Researcher: The target is a hydratase from Stappiaceae: MSLTADAPTTQTFTWTPTQADFDAFAKLSGDDNPIHVDPEFSARTRFGRTVSHGMLLYTRVFGHLQDLYPDQDHAVQNLMFPNPSYADEELTLTFTENSDQLGEILIEVARTKDGTVTLSGSCTLKGAA

The starting design is a 63-residue minibinder: QPSKTSIEYAEELLALRRSGRMRIDFEPEDGALRPLGDPNSLSAPPSASGQVRIRLDRRRRRR

Predicted starting complex, target first:
Amino acid sequence: MSLTADAPTTQTFTWTPTQADFDAFAKLSGDDNPIHVDPEFSARTRFGRTVSHGMLLYTRVFGHLQDLYPDQDHAVQNLMFPNPSYADEELTLTFTENSDQLGEILIEVARTKDGTVTLSGSCTLKGAA
Amino acid sequence: QPSKTSIEYAEELLALRRSGRMRIDFEPEDGALRPLGDPNSLSAPPSASGQVRIRLDRRRRRR
């Protein structure tokens, strides 16, 4: 089978983060900025409610990368968090193998309801033969 | 779905960071890469105008 194709391979997953997830991650990570954990503070921001840490989103991405590519380390580049992720709103995670660049995975997390991107980046897998 | 919870994966990443197997760098729009933060945490600055780079090498203990 050819290693290149017109239709790149895409793996898609869903995840609905919760306020309990934000609170637990804040304690574990040491990032307890009130925008993530204090609903009264966050109500006064332009977001109106608590938002996820960007690195919490990355932990989920890391988990999927480990499951999809179990013996490969990786480097993530251009990791950006362009829009907030809210508790109890479903996210869709998409991992797309770049057919033009073997070992490169394009990563996107977006709100399932409207496609608003909350994380984007690319990943280079290491240890591929 | 992943084999572990997000918090379980966060614990693994923190352990990797504490042992030097995970680097997190911030690249502001107009600046050079700089290492981020406390190696005992997973904190990163709010990224309004920059990018984060994460390098993970779990096999760094290799001699």

How does it sit?

Modeller: Structures and binding effects here are computed, not measured, and reflect how a structure predictor rates each interface. The binder's first helix lays I7, Y9, A10 and L13 across target helices bearing F25, Y58 and F62. Its second strand pairs V52, I54 and L56 with the backbone of target L79, V76 and H74, while its loop residue L42 rests on target F25.

Researcher: What do binder mutations E11A and I54E do?

Modeller: They score far below the start. E11 lay against target L28, and I54 against target M55, Y58 and L79. The variant has no reliable pose, but burying a charge in that hydrophobic patch is plausibly costly.

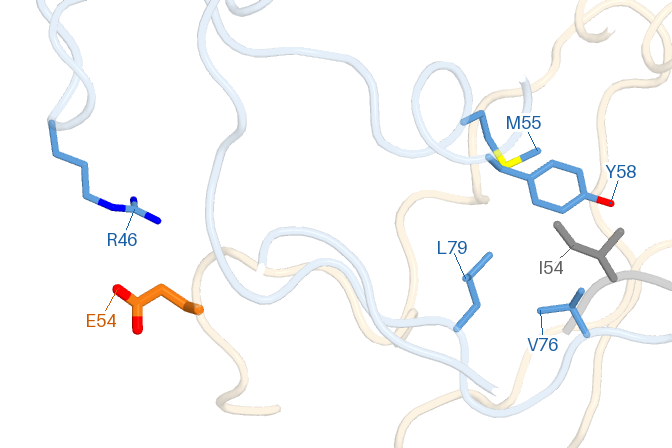
I54E is overlaid on the earlier pose near target M55, Y58 and L79, with the old side chain gray, the new orange and target residues blue. The close-ups each come from a single predicted structure, whose polar contacts are dashed; only those that persist from model to model count as bonds in the text.

Researcher: And P2N, Q51A and R59Y?

Modeller: Predicted binding is essentially unchanged, so the start stays. N2 hydrogen-bonds to target H64, A51 gives up packing on target N78 and M80, and Y59 trades a salt bridge with target D73 for contact with F62 and Q66. Gains and losses may cancel.

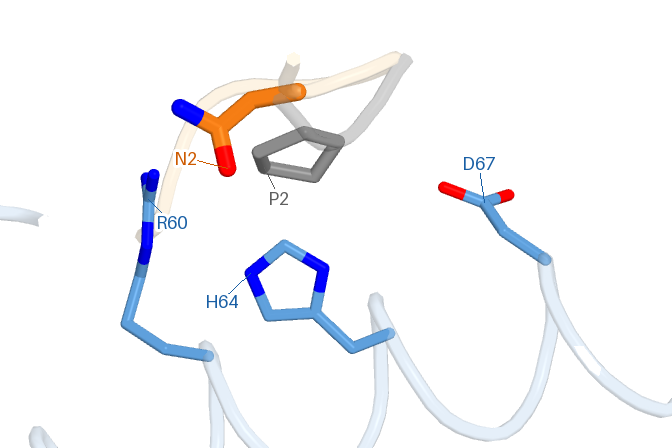
P2N is shown with target R60, H64 and D67.

Researcher: What about S43V with Q51R?

Modeller: The pair is predicted to boost binding and becomes the current lead. Valine packs against target D31, which serine only grazed. Arginine keeps the packing on target N78 and M80 and adds a hydrogen bond to N78. Either could be responsible.

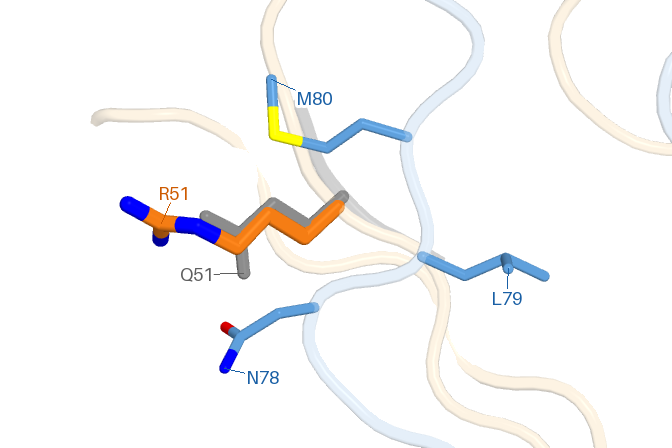
Q51R appears beside target N78, L79 and M80.

Researcher: L13F alone?

Modeller: It scores below the current lead. The ring retains target Y58, T59 and F62 and reaches M55, but binder I54 loses its own contact with that methionine. The extra bulk may crowd its neighbour.

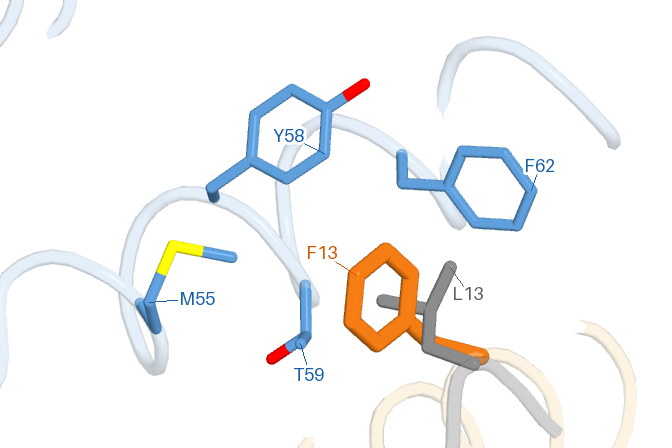
L13F is drawn among target M55, Y58, T59 and F62.

Researcher: How do L42N, R59L and R61K fare?

Modeller: They are predicted to diminish binding. Polar N42 loses leucine's packing on target F25, a likely cost, although L59 gains contact with target D71, Q72 and D73. Position 61 has no lasting contact either way.

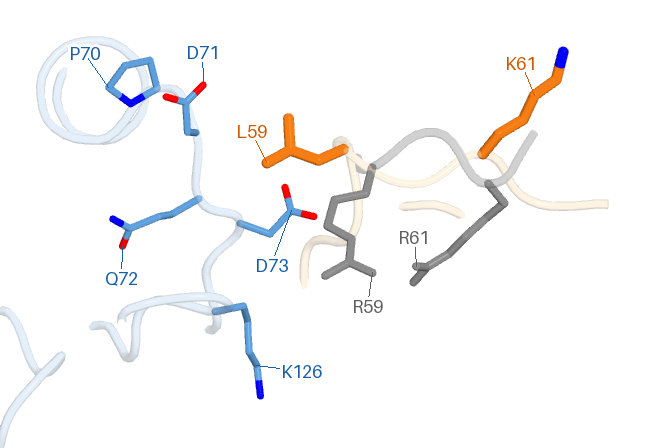
R59L and R61K are shown with target D71, Q72 and D73.

Researcher: What happens with A44I?

Modeller: This variant scores above the current lead and replaces it. Alanine reached only target M55, whereas isoleucine spans M55 and F81. Covering more hydrophobic surface apparently outweighs losses elsewhere, including hydrogen bonds to target R60 and D67.

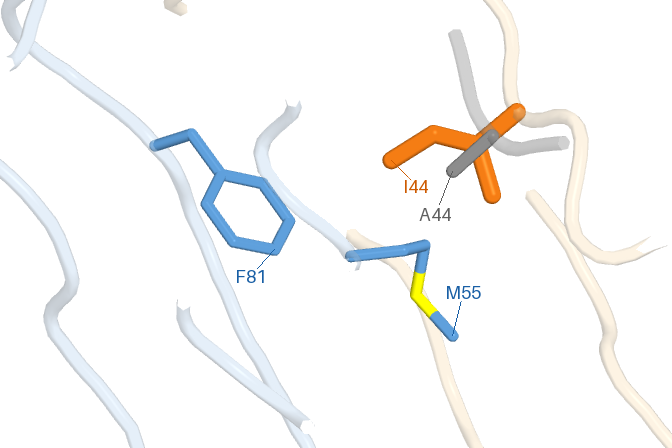
A44I appears with target M55 and F81.

Researcher: And L13W, L42M and L56N?

Modeller: Together they are predicted to diminish binding sharply. W13 adds target M55 and a hydrogen bond to Y58, but M42 loses the backbone bond to target S29. N56 keeps its strand pairing yet leaves target F62, as does binder Y9. Uncovering that ring may contribute.

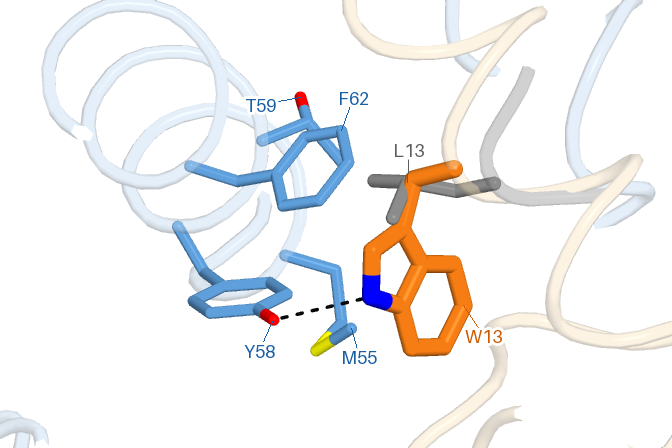
L13W is shown among target M55, Y58, T59 and F62.

Researcher: What of L42W, R55Y and L56W?

Modeller: They score below the current lead. Each aromatic adds packing: W42 on target M55 and T59, Y55 on target V76, and W56 on target H74 and A75. However, binder I44 loses target F81 and binder I54 loses target M55, suggesting that the rings disturb an existing fit.

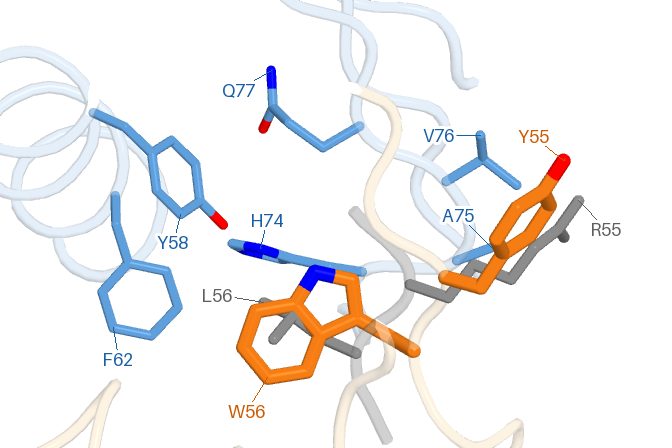
L56W and R55Y are drawn with target F62, H74, A75 and V76.

Researcher: I24M, S41T and L56I?

Modeller: These are predicted to boost binding, and all carry forward. M24 settles against target M55, which isoleucine only brushed, and binder L42 joins it there. I56 still covers target F62, with its backbone bond shifting from target A75 to H74. T41, like serine, hardly meets target S29. Better enclosure of the target methionine may help.

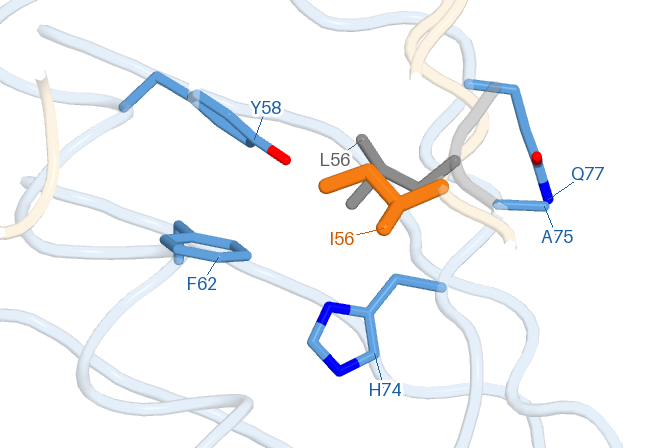
L56I appears beside target F62, H74 and A75.

Researcher: How about I44M, I54F and D57R?

Modeller: The variant scores far below the current lead. M44 keeps the same partners, and R57 removes a like-charge pairing with target D73. F54 adds packing on target V76 and L79, while binder V52 loses its packing on the latter. Crowding is possible, but the contacts don't explain so large a drop.

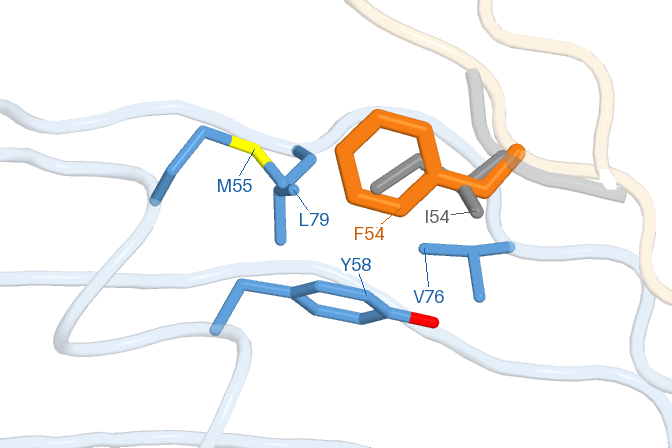
I54F is shown with target M55, Y58, V76 and L79.

Researcher: And A10S, V43Y and R58E?

Modeller: They are predicted to diminish binding greatly. E58 loses arginine's hydrogen bond to target Q66 and brings negative charge beside target D73, probably causing repulsion. S10 adds a hydrogen bond to target T59 and Y43 stays on target D31, while the binder's strand loses packing on target M55 and L79.

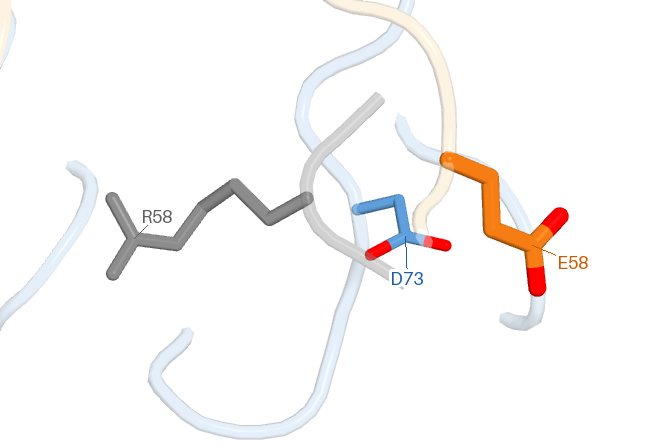
R58E is shown near target D73, with the old binder overlaid on the new pose.

Researcher: What do S3H, Y9N and I54Y give?

Modeller: A variant scoring far below the current lead. H3 loses the hydrogen bonds to target D67, and N9 loses target G63. Y54 leaves target M55 and Y58 for L79 and F81 and changes backbone partners, suggesting that the strand slips out of register.

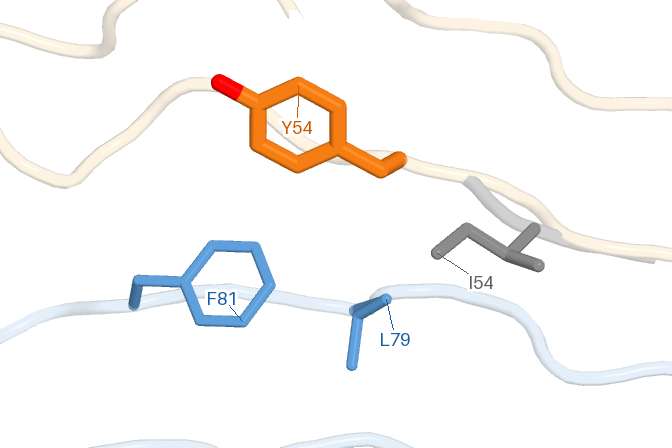
I54Y appears with target L79 and F81, with the old binder placed on the new pose.

Researcher: S3R, A48E and R55E?

Modeller: They score about level with the current lead, which stays. R3 swaps hydrogen bonds for a salt bridge with target D67, E55 forms one with target K126, and E48 has no stable partner. Such bridges may gain little when competing with water.

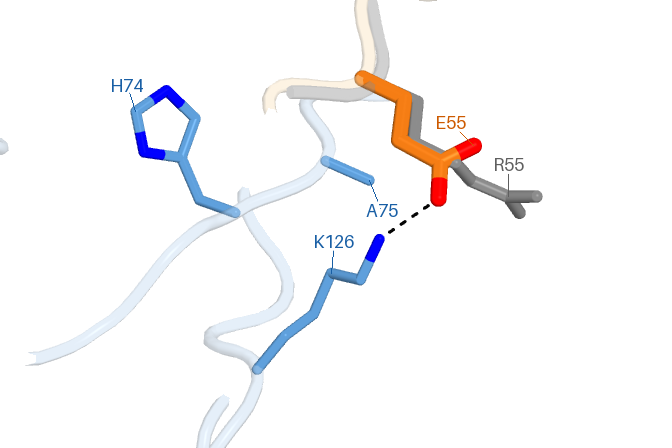
R55E is drawn with target H74, A75 and K126.

Researcher: What about S3N, L42N and R58Y?

Modeller: This combination is predicted to diminish binding severely. N3 preserves the bonds to target D67, and the new tyrosine exchanges target Q66 and D73 for partners including F62 and H74. N42 loses both target F25 and the backbone bond to S29, plausibly loosening the loop.

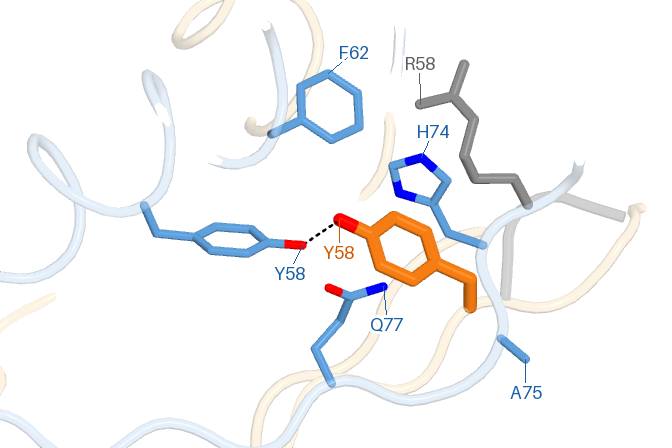
R58Y is shown with target Y58, F62 and H74, with the old binder superposed on the new pose.

Researcher: And P2L, P46H and R58L?

Modeller: They score above the current lead and are kept. L2 adds target G63 to proline's contacts with R60 and H64. L58 trades the hydrogen bond to target Q66 for packing on F62 and H74, and binder R59 gains a salt bridge with target D73. Position 46 still makes no persistent contact. The added nonpolar packing may explain the gain, though no mutation is isolated.

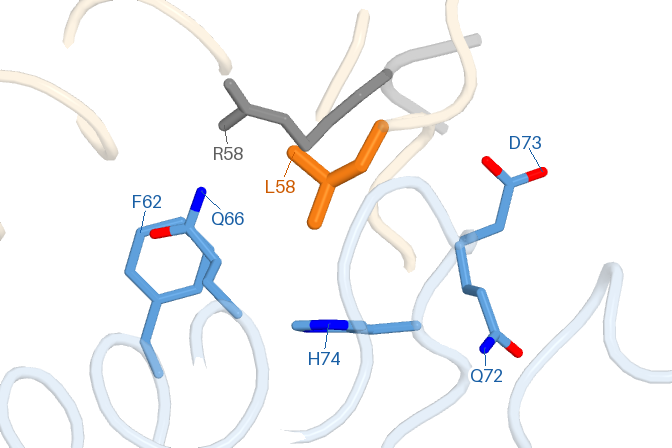
R58L appears among target F62, Q66, D73 and H74.

Researcher: How do L2M, K4E and L58V do?

Modeller: They are predicted to diminish binding. M2 keeps leucine's partners, but E4 loses a backbone hydrogen bond to target R60. V58 no longer meets target F62 or H74, perhaps because valine is too short.

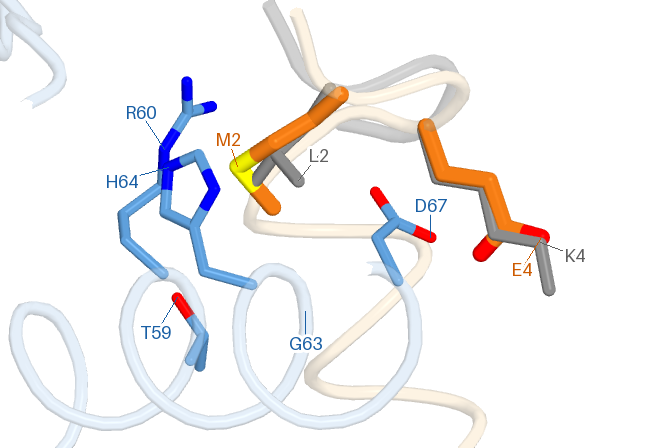
L2M and K4E are drawn with target R60, G63 and H64.

Researcher: What about L2E, L13R and I56Y?

Modeller: That variant scores far below the current lead. E2 loses steady contact with the target, and R13 retains target Y58 but loses T59 and F62. Y56 hydrogen-bonds to target Y58 while giving up F62 and the backbone pairing with H74. Charges probably suit these leucine sites poorly.

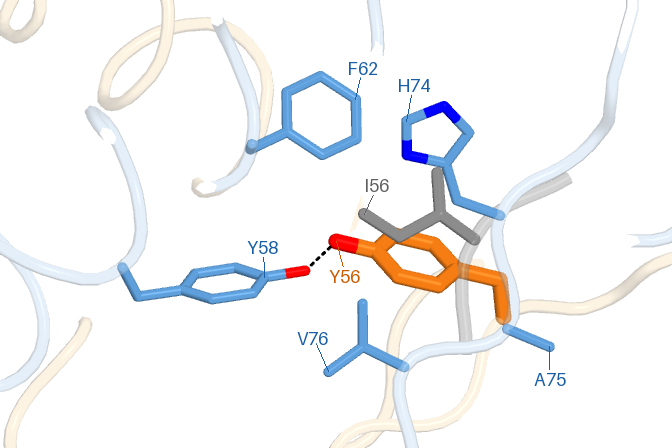
I56Y is shown with target Y58, F62 and H74.

Researcher: Which design is best overall?

Modeller: The one carrying P2L, I24M, S41T, S43V, A44I, P46H, Q51R, L56I and R58L. It scores far above the start, with a confidently predicted interface: QLSKTSIEYAEELLALRRSGRMRMDFEPEDGALRPLGDPNTLVIPHSASGRVRIRIDLRRRRR

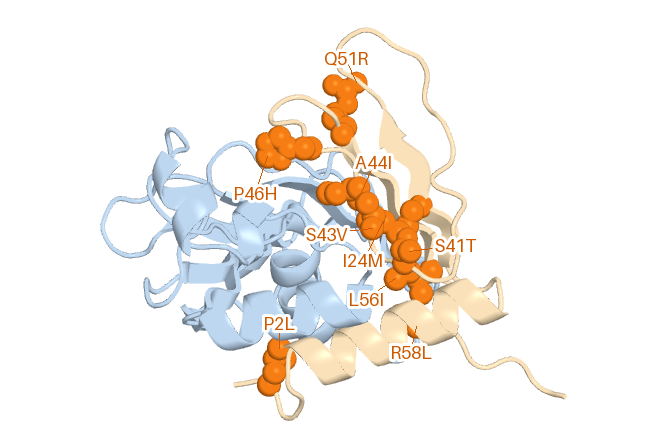
The whole final complex shows the target in pale blue, the binder in pale orange and side chains differing from the start as orange spheres.

Researcher: So what does this target want from a binder?

Modeller: The predictions favor medium-sized hydrophobic side chains around a backbone-paired strand. On the binder, that means I54 against target M55 and Y58; L13, I56 and L58 around target F62; and L42 on target F25. Binder I44, spanning target M55 and F81, is the only individually isolated gain. Binder L2, M24, V43 and the hydrogen-bonding R51 are supported only as parts of combinations.

The predictions disfavor phenylalanine at binder position 13. With less certainty, since the mutations came in groups, they also disfavor aromatics at 54 and 56, charges at 13 and 54, asparagine at 42, and an acidic or short side chain at 58. Extra contacts seem to count for little when they displace a fit that is already snug.